The target is Peptidase M23: MKRKMTLAAVALGAALVTPFMASTAQATESSTVAEVTPMAASDCPTGKFCFFYNSGLAGSHNELSGVNVPNLANYTFTSSGAGKGQSVKNNAASAQNNNHCNATVFYNSNYAGASDWFGYRNGGQLVNTYNNNASVYFASFCG

The starting binder is a nanobody, numbered sequentially along its chain: QVQLQESGGGLVQAGGSLRLSCAASGNISSIDRVGWYRQAPGKEREFVAAIFDSGLITYADSVKGRFTISRDNAKNTVYLQMNSLKPEDTAVYYCASNGQRYWGQGTQVTVSS

The two are predicted to dock like this:
Amino acid sequence: MKRKMTLAAVALGAALVTPFMASTAQATESSTVAEVTPMAASDCPTGKFCFFYNSGLAGSHNELSGVNVPNLANYTFTSSGAGKGQSVKNNAASAQNNNHCNATVFYNSNYAGASDWFGYRNGGQLVNTYNNNASVYFASFCG
Amino acid sequence: QVQLQESGGGLVQAGGSLRLSCAASGNISSIDRVGWYRQAPGKEREFVAAIFDSGLITYADSVKGRFTISRDNAKNTVYLQMNSLKPEDTAVYYCASNGQRYWGQGTQVTVSS
Repeated sequence: MKRKMTLAAVALGAALVTPFMASTAQATESSTVAEVTPMAASDCPTGKFCFFYNSGLAGSHNELSGVNVPNLANYTFTSSGAGKGQSVKNNAASAQNNNHCNATVFYNSNYAGASDWFGYRNGGQLVNTYNNNASVYFASFCG
Repeated sequence: QVQLQESGGGLVQAGGSLRLSCAASGNISSIDRVGWYRQAPGKEREFVAAIFDSGLITYADSVKGRFTISRDNAKNTVYLQMNSLKPEDTAVYYCASNGQRYWGQGTQVTVSS
């Protein structure tokens, strides 16, 4: 796990040695997808959350309708393109959330482990769960 | 924009208990999950427990049976009740929301033997 982080302690004068706290835990749940900003063009339909086989919202995808999936083992990539017919579990490189509820992709089944978070219309690389995507939780109250 | 603030840390003897609080403010209707994480010196931050907006709760195996997470919606506060504390529970404890997009500043828990 490459985290690092840490912040380099840039010591600012001896009188103020502050402990650096805001590092992310790489072997545990991590922060959201690295910046995902405006909607990218993709084949993910309105209302769906899609996993894509390739980076960049490319390759075959699977479309989820916002119902929680505690184990992706029985889901396959179904659209045309690279990866079609293969399992989605532990085999996705990118995702796009066009469902209005926020989605969180998890490293382990049952919503556990490291995660990547996708708000409405966010999409991009799976960073913390790349090729280790096992479950997806959708917010229950979303507006 | 969600702000999180932890409190309740301190020094406690092994076998003792503490309750941590994570108070949320700002756009709290956007919060779908609050998680507790901890980081011991020289170690990577690790997951401890989480509570989801649906009421689903998950725990790391190392704390199951000893820690209990709960929420008071009237106070917009999530609690972590930590019982049967061990020296290896010593760490800075953080709460985070919206995956791990928003973090509090952390509260120190030290368990002495």

All structures and outcomes here are computed, with each effect judged by comparing predicted interfaces rather than by measurement.

## Step 1: S30A, R33K, S54N, L56N

With S30A and R33K in CDR1 and S54N and L56N in CDR2, predicted binding is weaker. In the parent sequence, S30 grazes target N102, R33 lies against target F106, S54 hydrogen-bonds to target Y137, and L56 rests on target Y111. The variant has no reliable pose, so the cause is open, though polar asparagine may cover an aromatic ring less well than leucine.

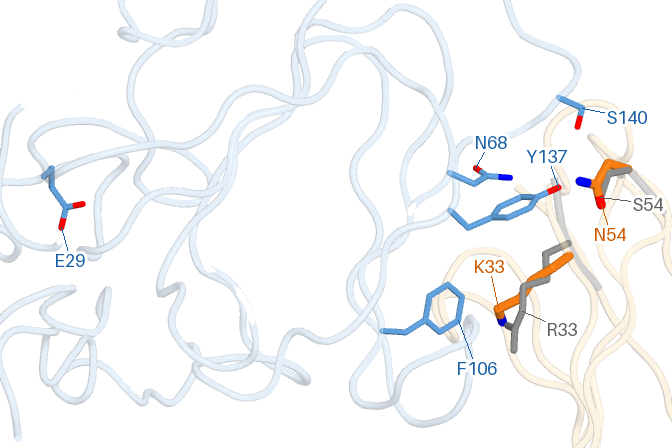
S54N and R33K near target F106, Y137 and S140, with old side chains in gray, new ones in orange and target residues in blue. Throughout, dashed lines are the polar contacts of just the one model drawn; the text counts only contacts that most of the models share.

## Step 2: F52Y, D53Y, S54T, T58N

The CDR2 replacements F52Y, D53Y, S54T and T58N score below the parent sequence. Binder F52 sits among target F106, Y111 and Y137, while D53 hydrogen-bonds to Y137 and the backbone of target S140 and F141. S54 also bonds to Y137, and T58 brushes target N110 and Y111. The variant cannot be placed with confidence, perhaps because the tyrosines crowd this patch.

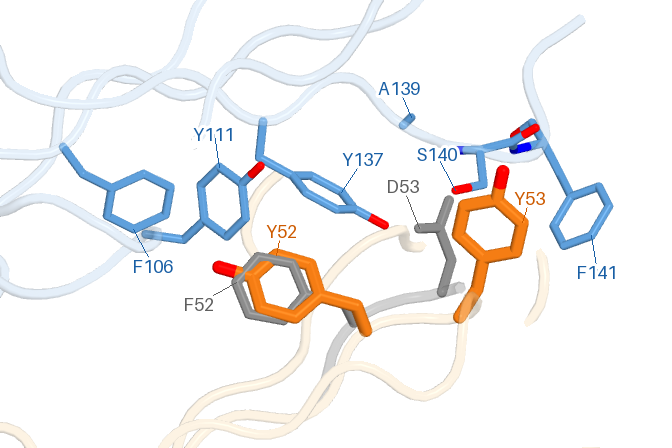
F52Y and D53Y, laid onto the parent's pose, beside target F106, Y111, Y137 and S140.

## Step 3: D53G, Q100R

Predicted affinity falls with D53G in CDR2 and Q100R in CDR3, and no dependable pose emerges. Glycine removes the carboxylate that bonds to target Y137, S140 and F141. Binder Q100 only skims target E29 and S30, so it has less to lose.

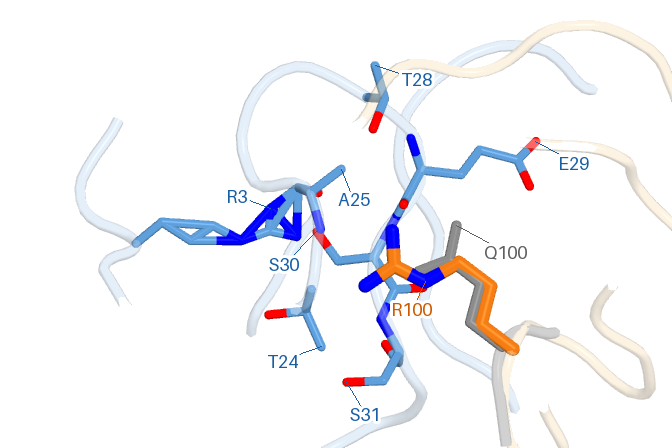
Q100R, laid onto the parent's pose, near target E29, S30 and S31.

## Step 4: S30L, Q100R

Pairing S30L in CDR1 with Q100R makes the modelled interface deteriorate. Binder S30 has only a glancing contact with target N102, and Q100 a similarly faint one with target E29 and S30. Those contacts do not explain the result, and the new pose is uncertain.

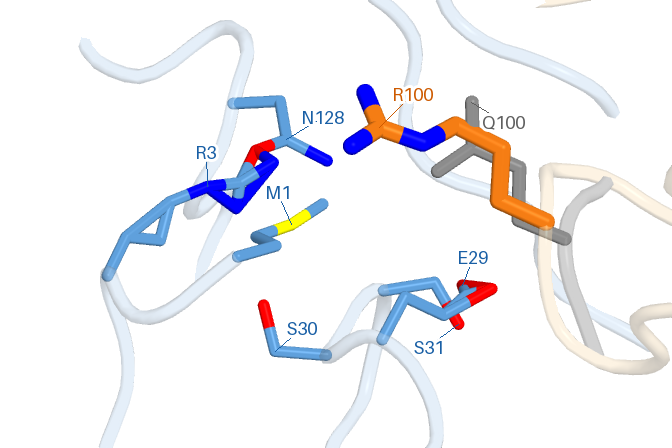
Q100R with target R3, E29, S30 and N128.

## Step 5: S29R, R33G, I57T, Q100W

S29R and R33G in CDR1, I57T in CDR2 and Q100W in CDR3 make predicted binding much stronger, and this variant becomes the parent sequence. The pose shifts. G33 gives up the arginine's contact with target F106, while W100 packs against that ring and hydrogen-bonds to target S115 and the G113 backbone. Binder positions 29 and 57 have no lasting contact before or after.

New hydrogen bonds also join binder Y37 to the target G113 backbone, binder T58 to the target N110 backbone, and the binder G99 backbone to target S115. Removing the long arginine may let the nanobody settle closer, but no replacement is tested alone.

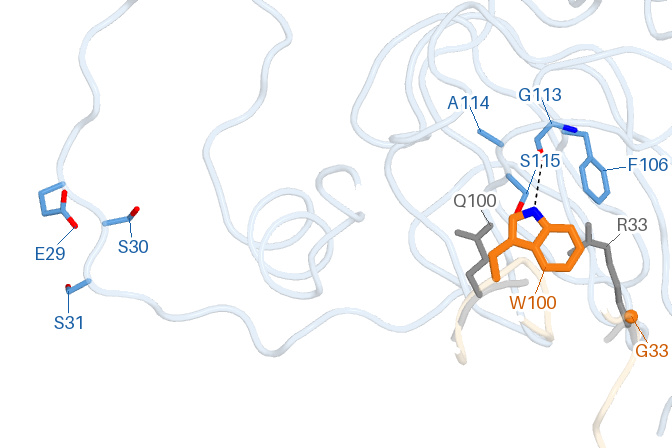
Q100W and R33G with target F106, G113, A114 and S115.

## Step 6: I31D, D53S

Predicted affinity falls sharply with I31D in CDR1 and D53S, leaving no trustworthy pose. Binder I31 makes no stable target contact, whereas D53 bonds to target Y137 and the S140 backbone and nestles against A139, S140 and F141. Serine is shorter and uncharged and may not span these partners. The new charge at 31 could also disturb CDR1.

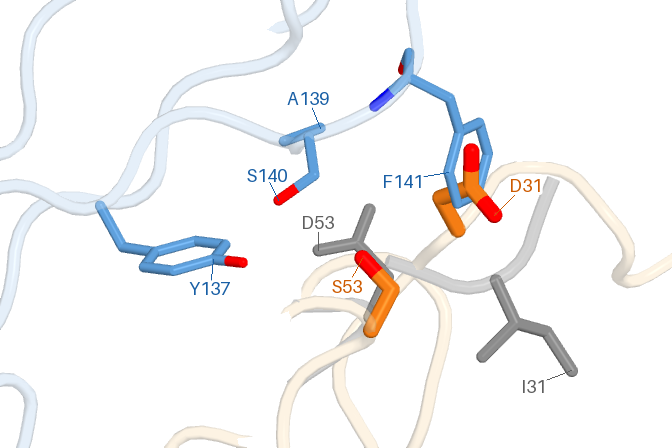
D53S and I31D, laid onto the parent's pose, with target Y137, A139, S140 and F141.

## Step 7: R29I, F52M

The variant carrying R29I and F52M scores far below the parent sequence, and its placement is unresolved. Binder R29 has no regular partner on the target, so suspicion falls on position 52. Flexible methionine lacks the flat ring that phenylalanine presents to target F106, Y111 and Y137.

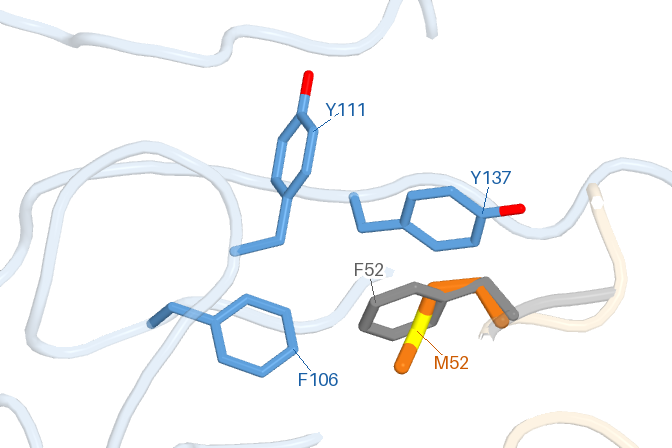
F52M, laid onto the parent's pose, among target F106, Y111 and Y137.

## Step 8: F52L, L56Y, G99A, R101H

With F52L and L56Y in CDR2 and G99A and R101H in CDR3, the modelled interface deteriorates badly. Each original residue has a role: F52 fills the aromatic cluster, L56 now leans on target Y137, the G99 backbone bonds to target S115, and R101 lies against target W117. Without a credible pose, their shares of the loss cannot be separated.

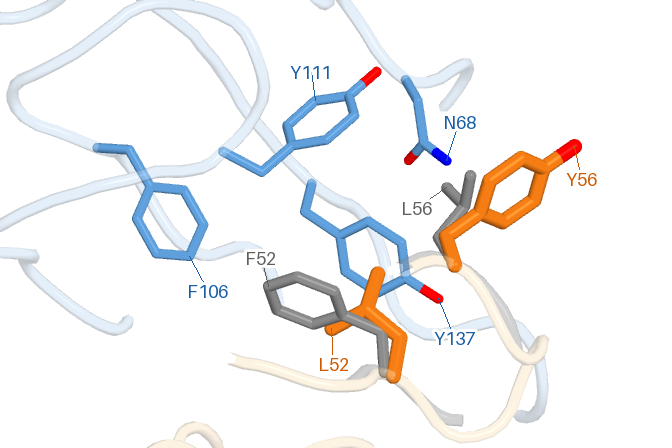
F52L and L56Y, laid onto the parent's pose, with target F106, Y111 and Y137.

## Step 9: D32E, D53E

Lengthening the aspartates with D32E in CDR1 and D53E in CDR2 makes predicted binding much weaker. E32 keeps the hydrogen bond to target W117 and the packing on A139, and adds a bond to target N102. E53 still bonds to target Y137 and the S140 backbone, but packs against Y137 in place of A139, and the binder S54 backbone loses its bond to Y137.

These changes look modest for so large a drop. The extra methylenes may strain a snug fit even though the charges are preserved.

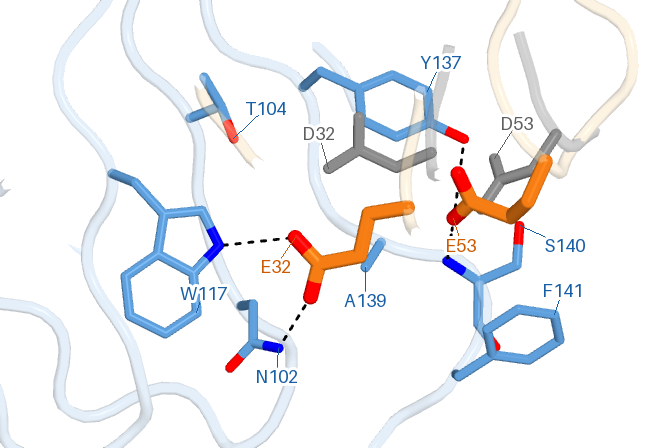
D53E and D32E with target N102, W117, Y137 and S140.

## Step 10: F52L, T58N

Predicted affinity drops steeply with F52L and T58N, and the binder finds no convincing position. Leucine stays hydrophobic but offers no aromatic face to target F106, Y111 and Y137. Asparagine changes the reach of the side chain at 58, where threonine bonds to the target N110 backbone. Either could contribute.

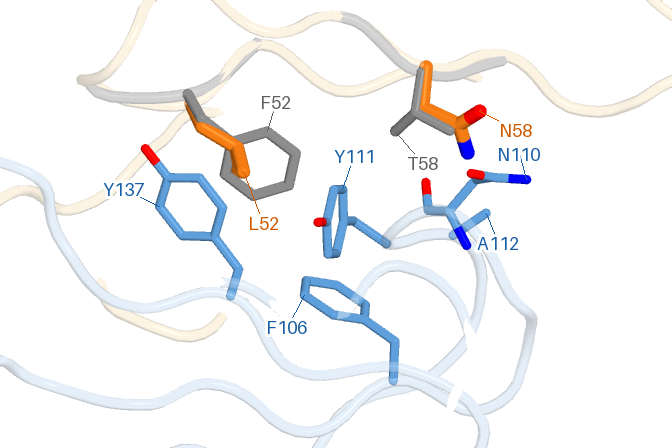
F52L and T58N, laid onto the parent's pose, with target F106, N110, Y111 and Y137.

## Step 11: F52L, T58V

Combining F52L with T58V also scores far below the parent sequence, with no reliable pose. Valine keeps threonine's shape but lacks a hydroxyl to offer the target N110 backbone. F52L is shared with steps 8 and 10, which makes it a likely contributor without isolating it.

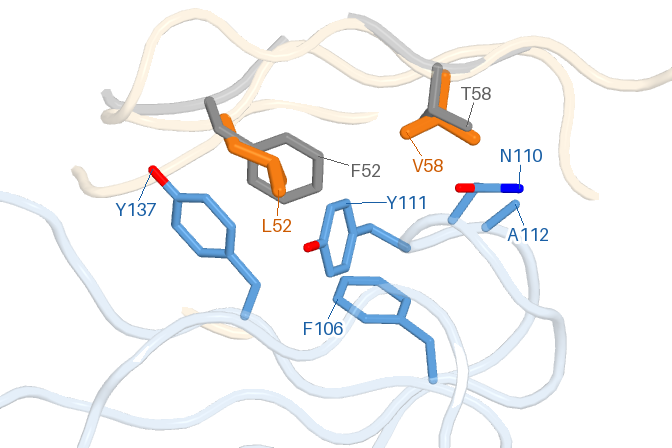
F52L and T58V, laid onto the parent's pose, with target F106, N110, Y111 and Y137.

## Step 12: F52W, L56F

Predicted binding is far weaker with F52W and L56F, and the pose is in doubt. Both add bulk around target Y137, which binder F52 and L56 already touch. Taken with the tyrosine, methionine and leucine variants, this suggests that position 52 depends on phenylalanine's particular shape as well as its hydrophobicity.

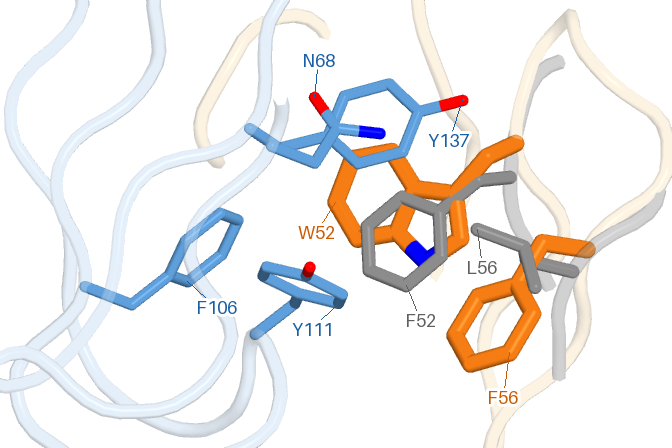
F52W and L56F with target F106, Y111 and Y137.

## Step 13: N98Q, W100Q

The modelled interface improves with the CDR3 replacements N98Q and W100Q, and both are carried forward. Binder position 98 moves from target W117 to pack against T104 and F106. Q100 gives up the tryptophan's contacts with target F106 and G113, and hydrogen-bonds to target N128 and to both the side chain and backbone of S115. Binder D32 gains a bond to target N102.

An amide, able to donate and accept hydrogen bonds, plausibly suits this polar edge. Since glutamine is the starting residue at 100, the gain from step 5 does not need tryptophan to persist.

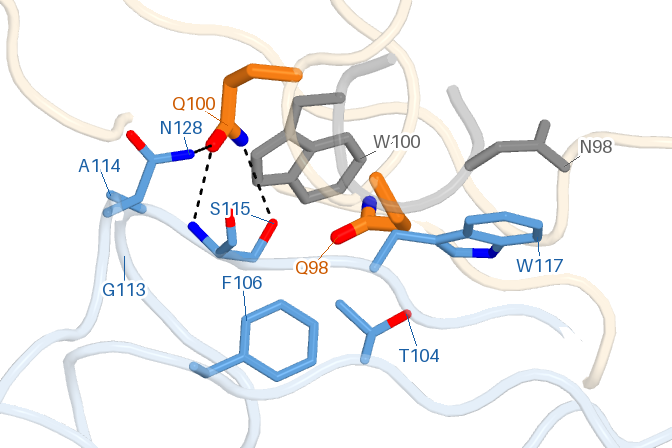
W100Q and N98Q with target T104, F106, S115 and N128.

## Step 14: S30N, S54T

S30N and S54T lower predicted affinity. Binder position 30 loses its faint touch on target W117. T54 keeps a side-chain bond to target Y137 but loses the backbone one, and neighbouring D53 stops packing against target S140. Binder Q98 gains a bond to target T104, which does not make up the difference. Threonine's extra methyl may nudge CDR2 out of place.

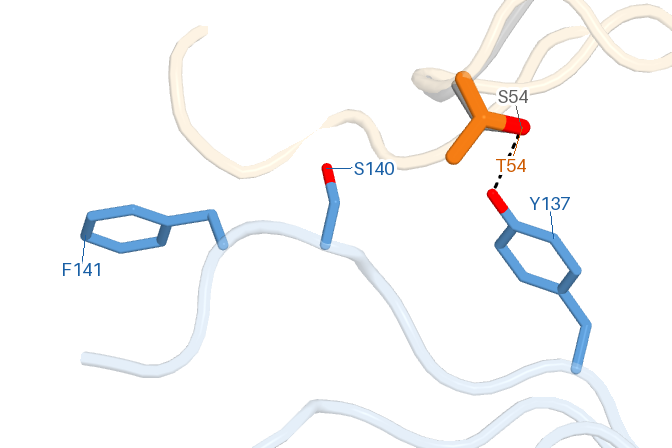
S54T beside target Y137, S140 and F141.

## Step 15: D53I, R101L

The modelled interface deteriorates sharply with D53I and R101L, and no confident placement remains. Isoleucine's side chain cannot hydrogen-bond to target Y137 or the S140 backbone. Leucine at 101 lacks the long, positively charged side chain that lies against the ring of target W117. Both exchanges plausibly cost something.

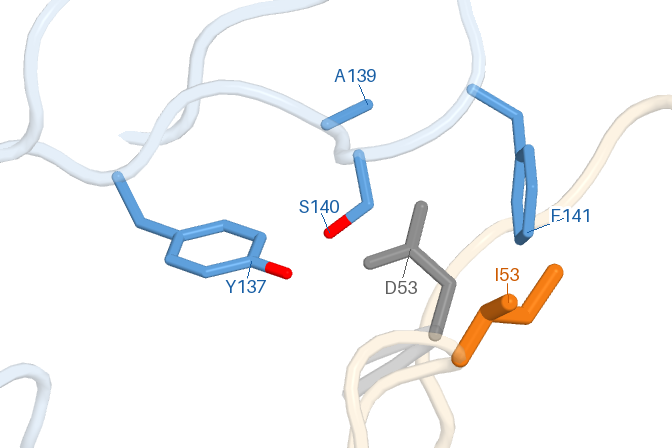
D53I beside target Y137, A139, S140 and F141.

## Step 16: T58N, Q98N

With T58N and Q98N, the design scores far below the parent sequence. N58 retains the bond to the target N110 backbone and packs against that residue, and binder L56 picks up contact with target Y137. However, N98 leaves target T104 and F106 and merely brushes S115 and W117, while binder D32 loses its bond to target N102. The looser CDR3 contact may matter, but it could stem from either replacement.

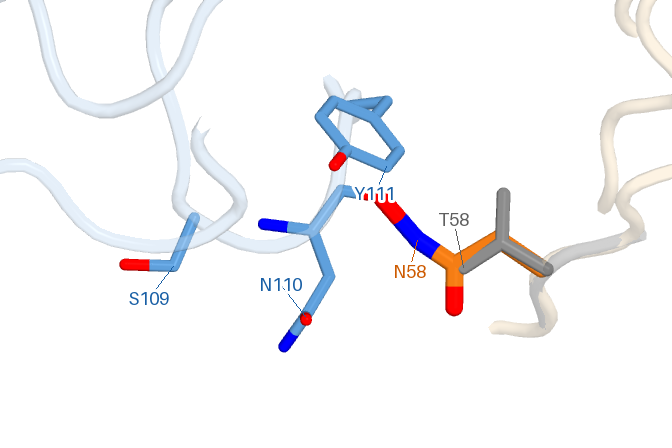
T58N, with the old binder laid onto the new pose, beside target S109, N110 and Y111.

## Step 17: L56I, Q98N

Predicted affinity rises with L56I and Q98N, and this variant becomes the parent sequence. I56 rests on target Y111 as leucine did. N98 leaves target F106 but stays against T104 and hydrogen-bonds to it. Binder D53 adds a bond to target S140 and T58 packs against target A112, although D32 loses its bond to target N102.

Q98N appears in step 16 with the opposite outcome, so the difference lies at positions 56 and 58. Isoleucine alongside the retained threonine may seat CDR2 better.

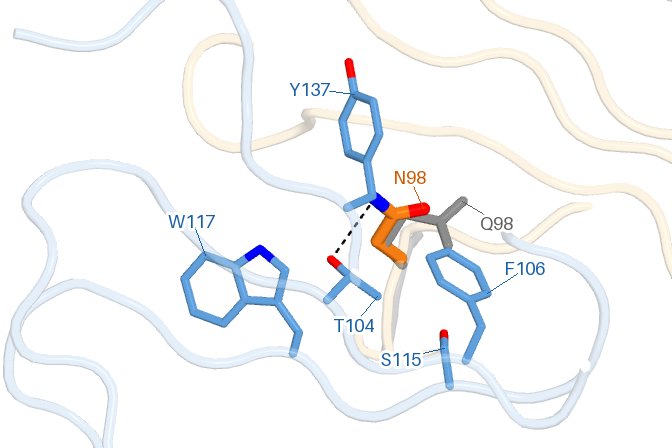
Q98N with target T104, F106, S115 and W117.

## Step 18: G99L, R101L

G99L and R101L in CDR3 make predicted binding much weaker, with no dependable pose. The binder G99 backbone bonds to target S115, a close approach that a side chain could obstruct, and R101 covers target W117. As in step 8, both positions change together, so neither can be blamed alone.

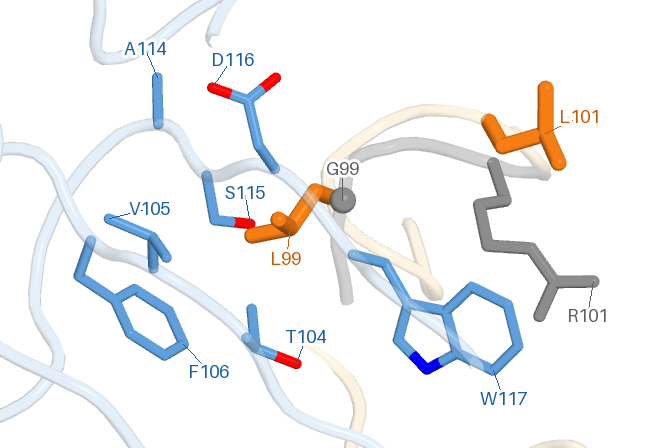
G99L and R101L, laid onto the parent's pose, with target A114, S115, D116 and W117.

## The resulting design

The best design is the one from step 17: QVQLQESGGGLVQAGGSLRLSCAASGNIRSIDGVGWYRQAPGKEREFVAAIFDSGITTYADSVKGRFTISRDNAKNTVYLQMNSLKPEDTAVYYCASNGQRYWGQGTQVTVSS

It scores far above the start and has a confidently predicted interface. Positions 98 and 100 have returned to their starting residues, so the net replacements are S29R, R33G, L56I and I57T. Of these, only I56 makes steady contact with the target, which suggests that much of the gain comes from how the other residues are seated.

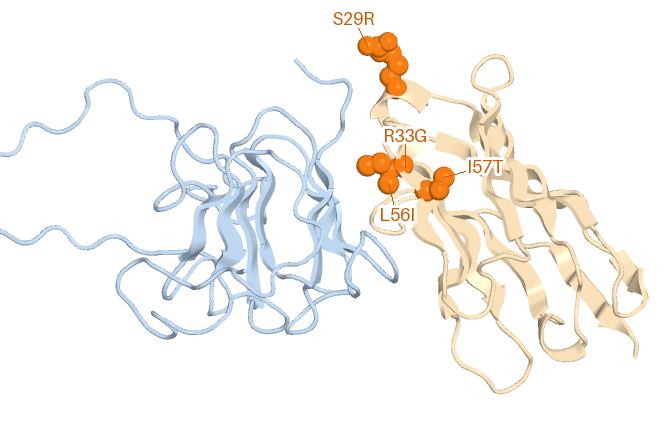
The final complex, with the target in pale blue, the binder in pale orange and side chains that differ from the start as orange spheres.

## What the predictions favor

In CDR2, the predictions favor phenylalanine at 52 among target F106, Y111 and Y137. They favor short polar residues beside it, with D53 and S54 bonding to target Y137 and S140. A compact hydrophobic residue at 56 covers target Y111, and T58 bonds to the target N110 backbone while packing against A112.

In CDR3, they favor an amide at 98 against target T104, glycine at 99 close to S115, glutamine at 100 bonding to S115 and N128, and arginine at 101 against W117. Binder D32 also bonds to target W117, and framework residues Y37 and F47 meet the target's A112–G113 loop. Glycine at 33 is worth keeping with R29 and T57, as their effects are never separated.

The changes to avoid are replacing F52, lengthening or neutralizing D53, enlarging S54, exchanging T58, and altering G99 and R101. Every variant with such a change scores below its parent, although each carries several replacements, so the evidence against any single one is indirect.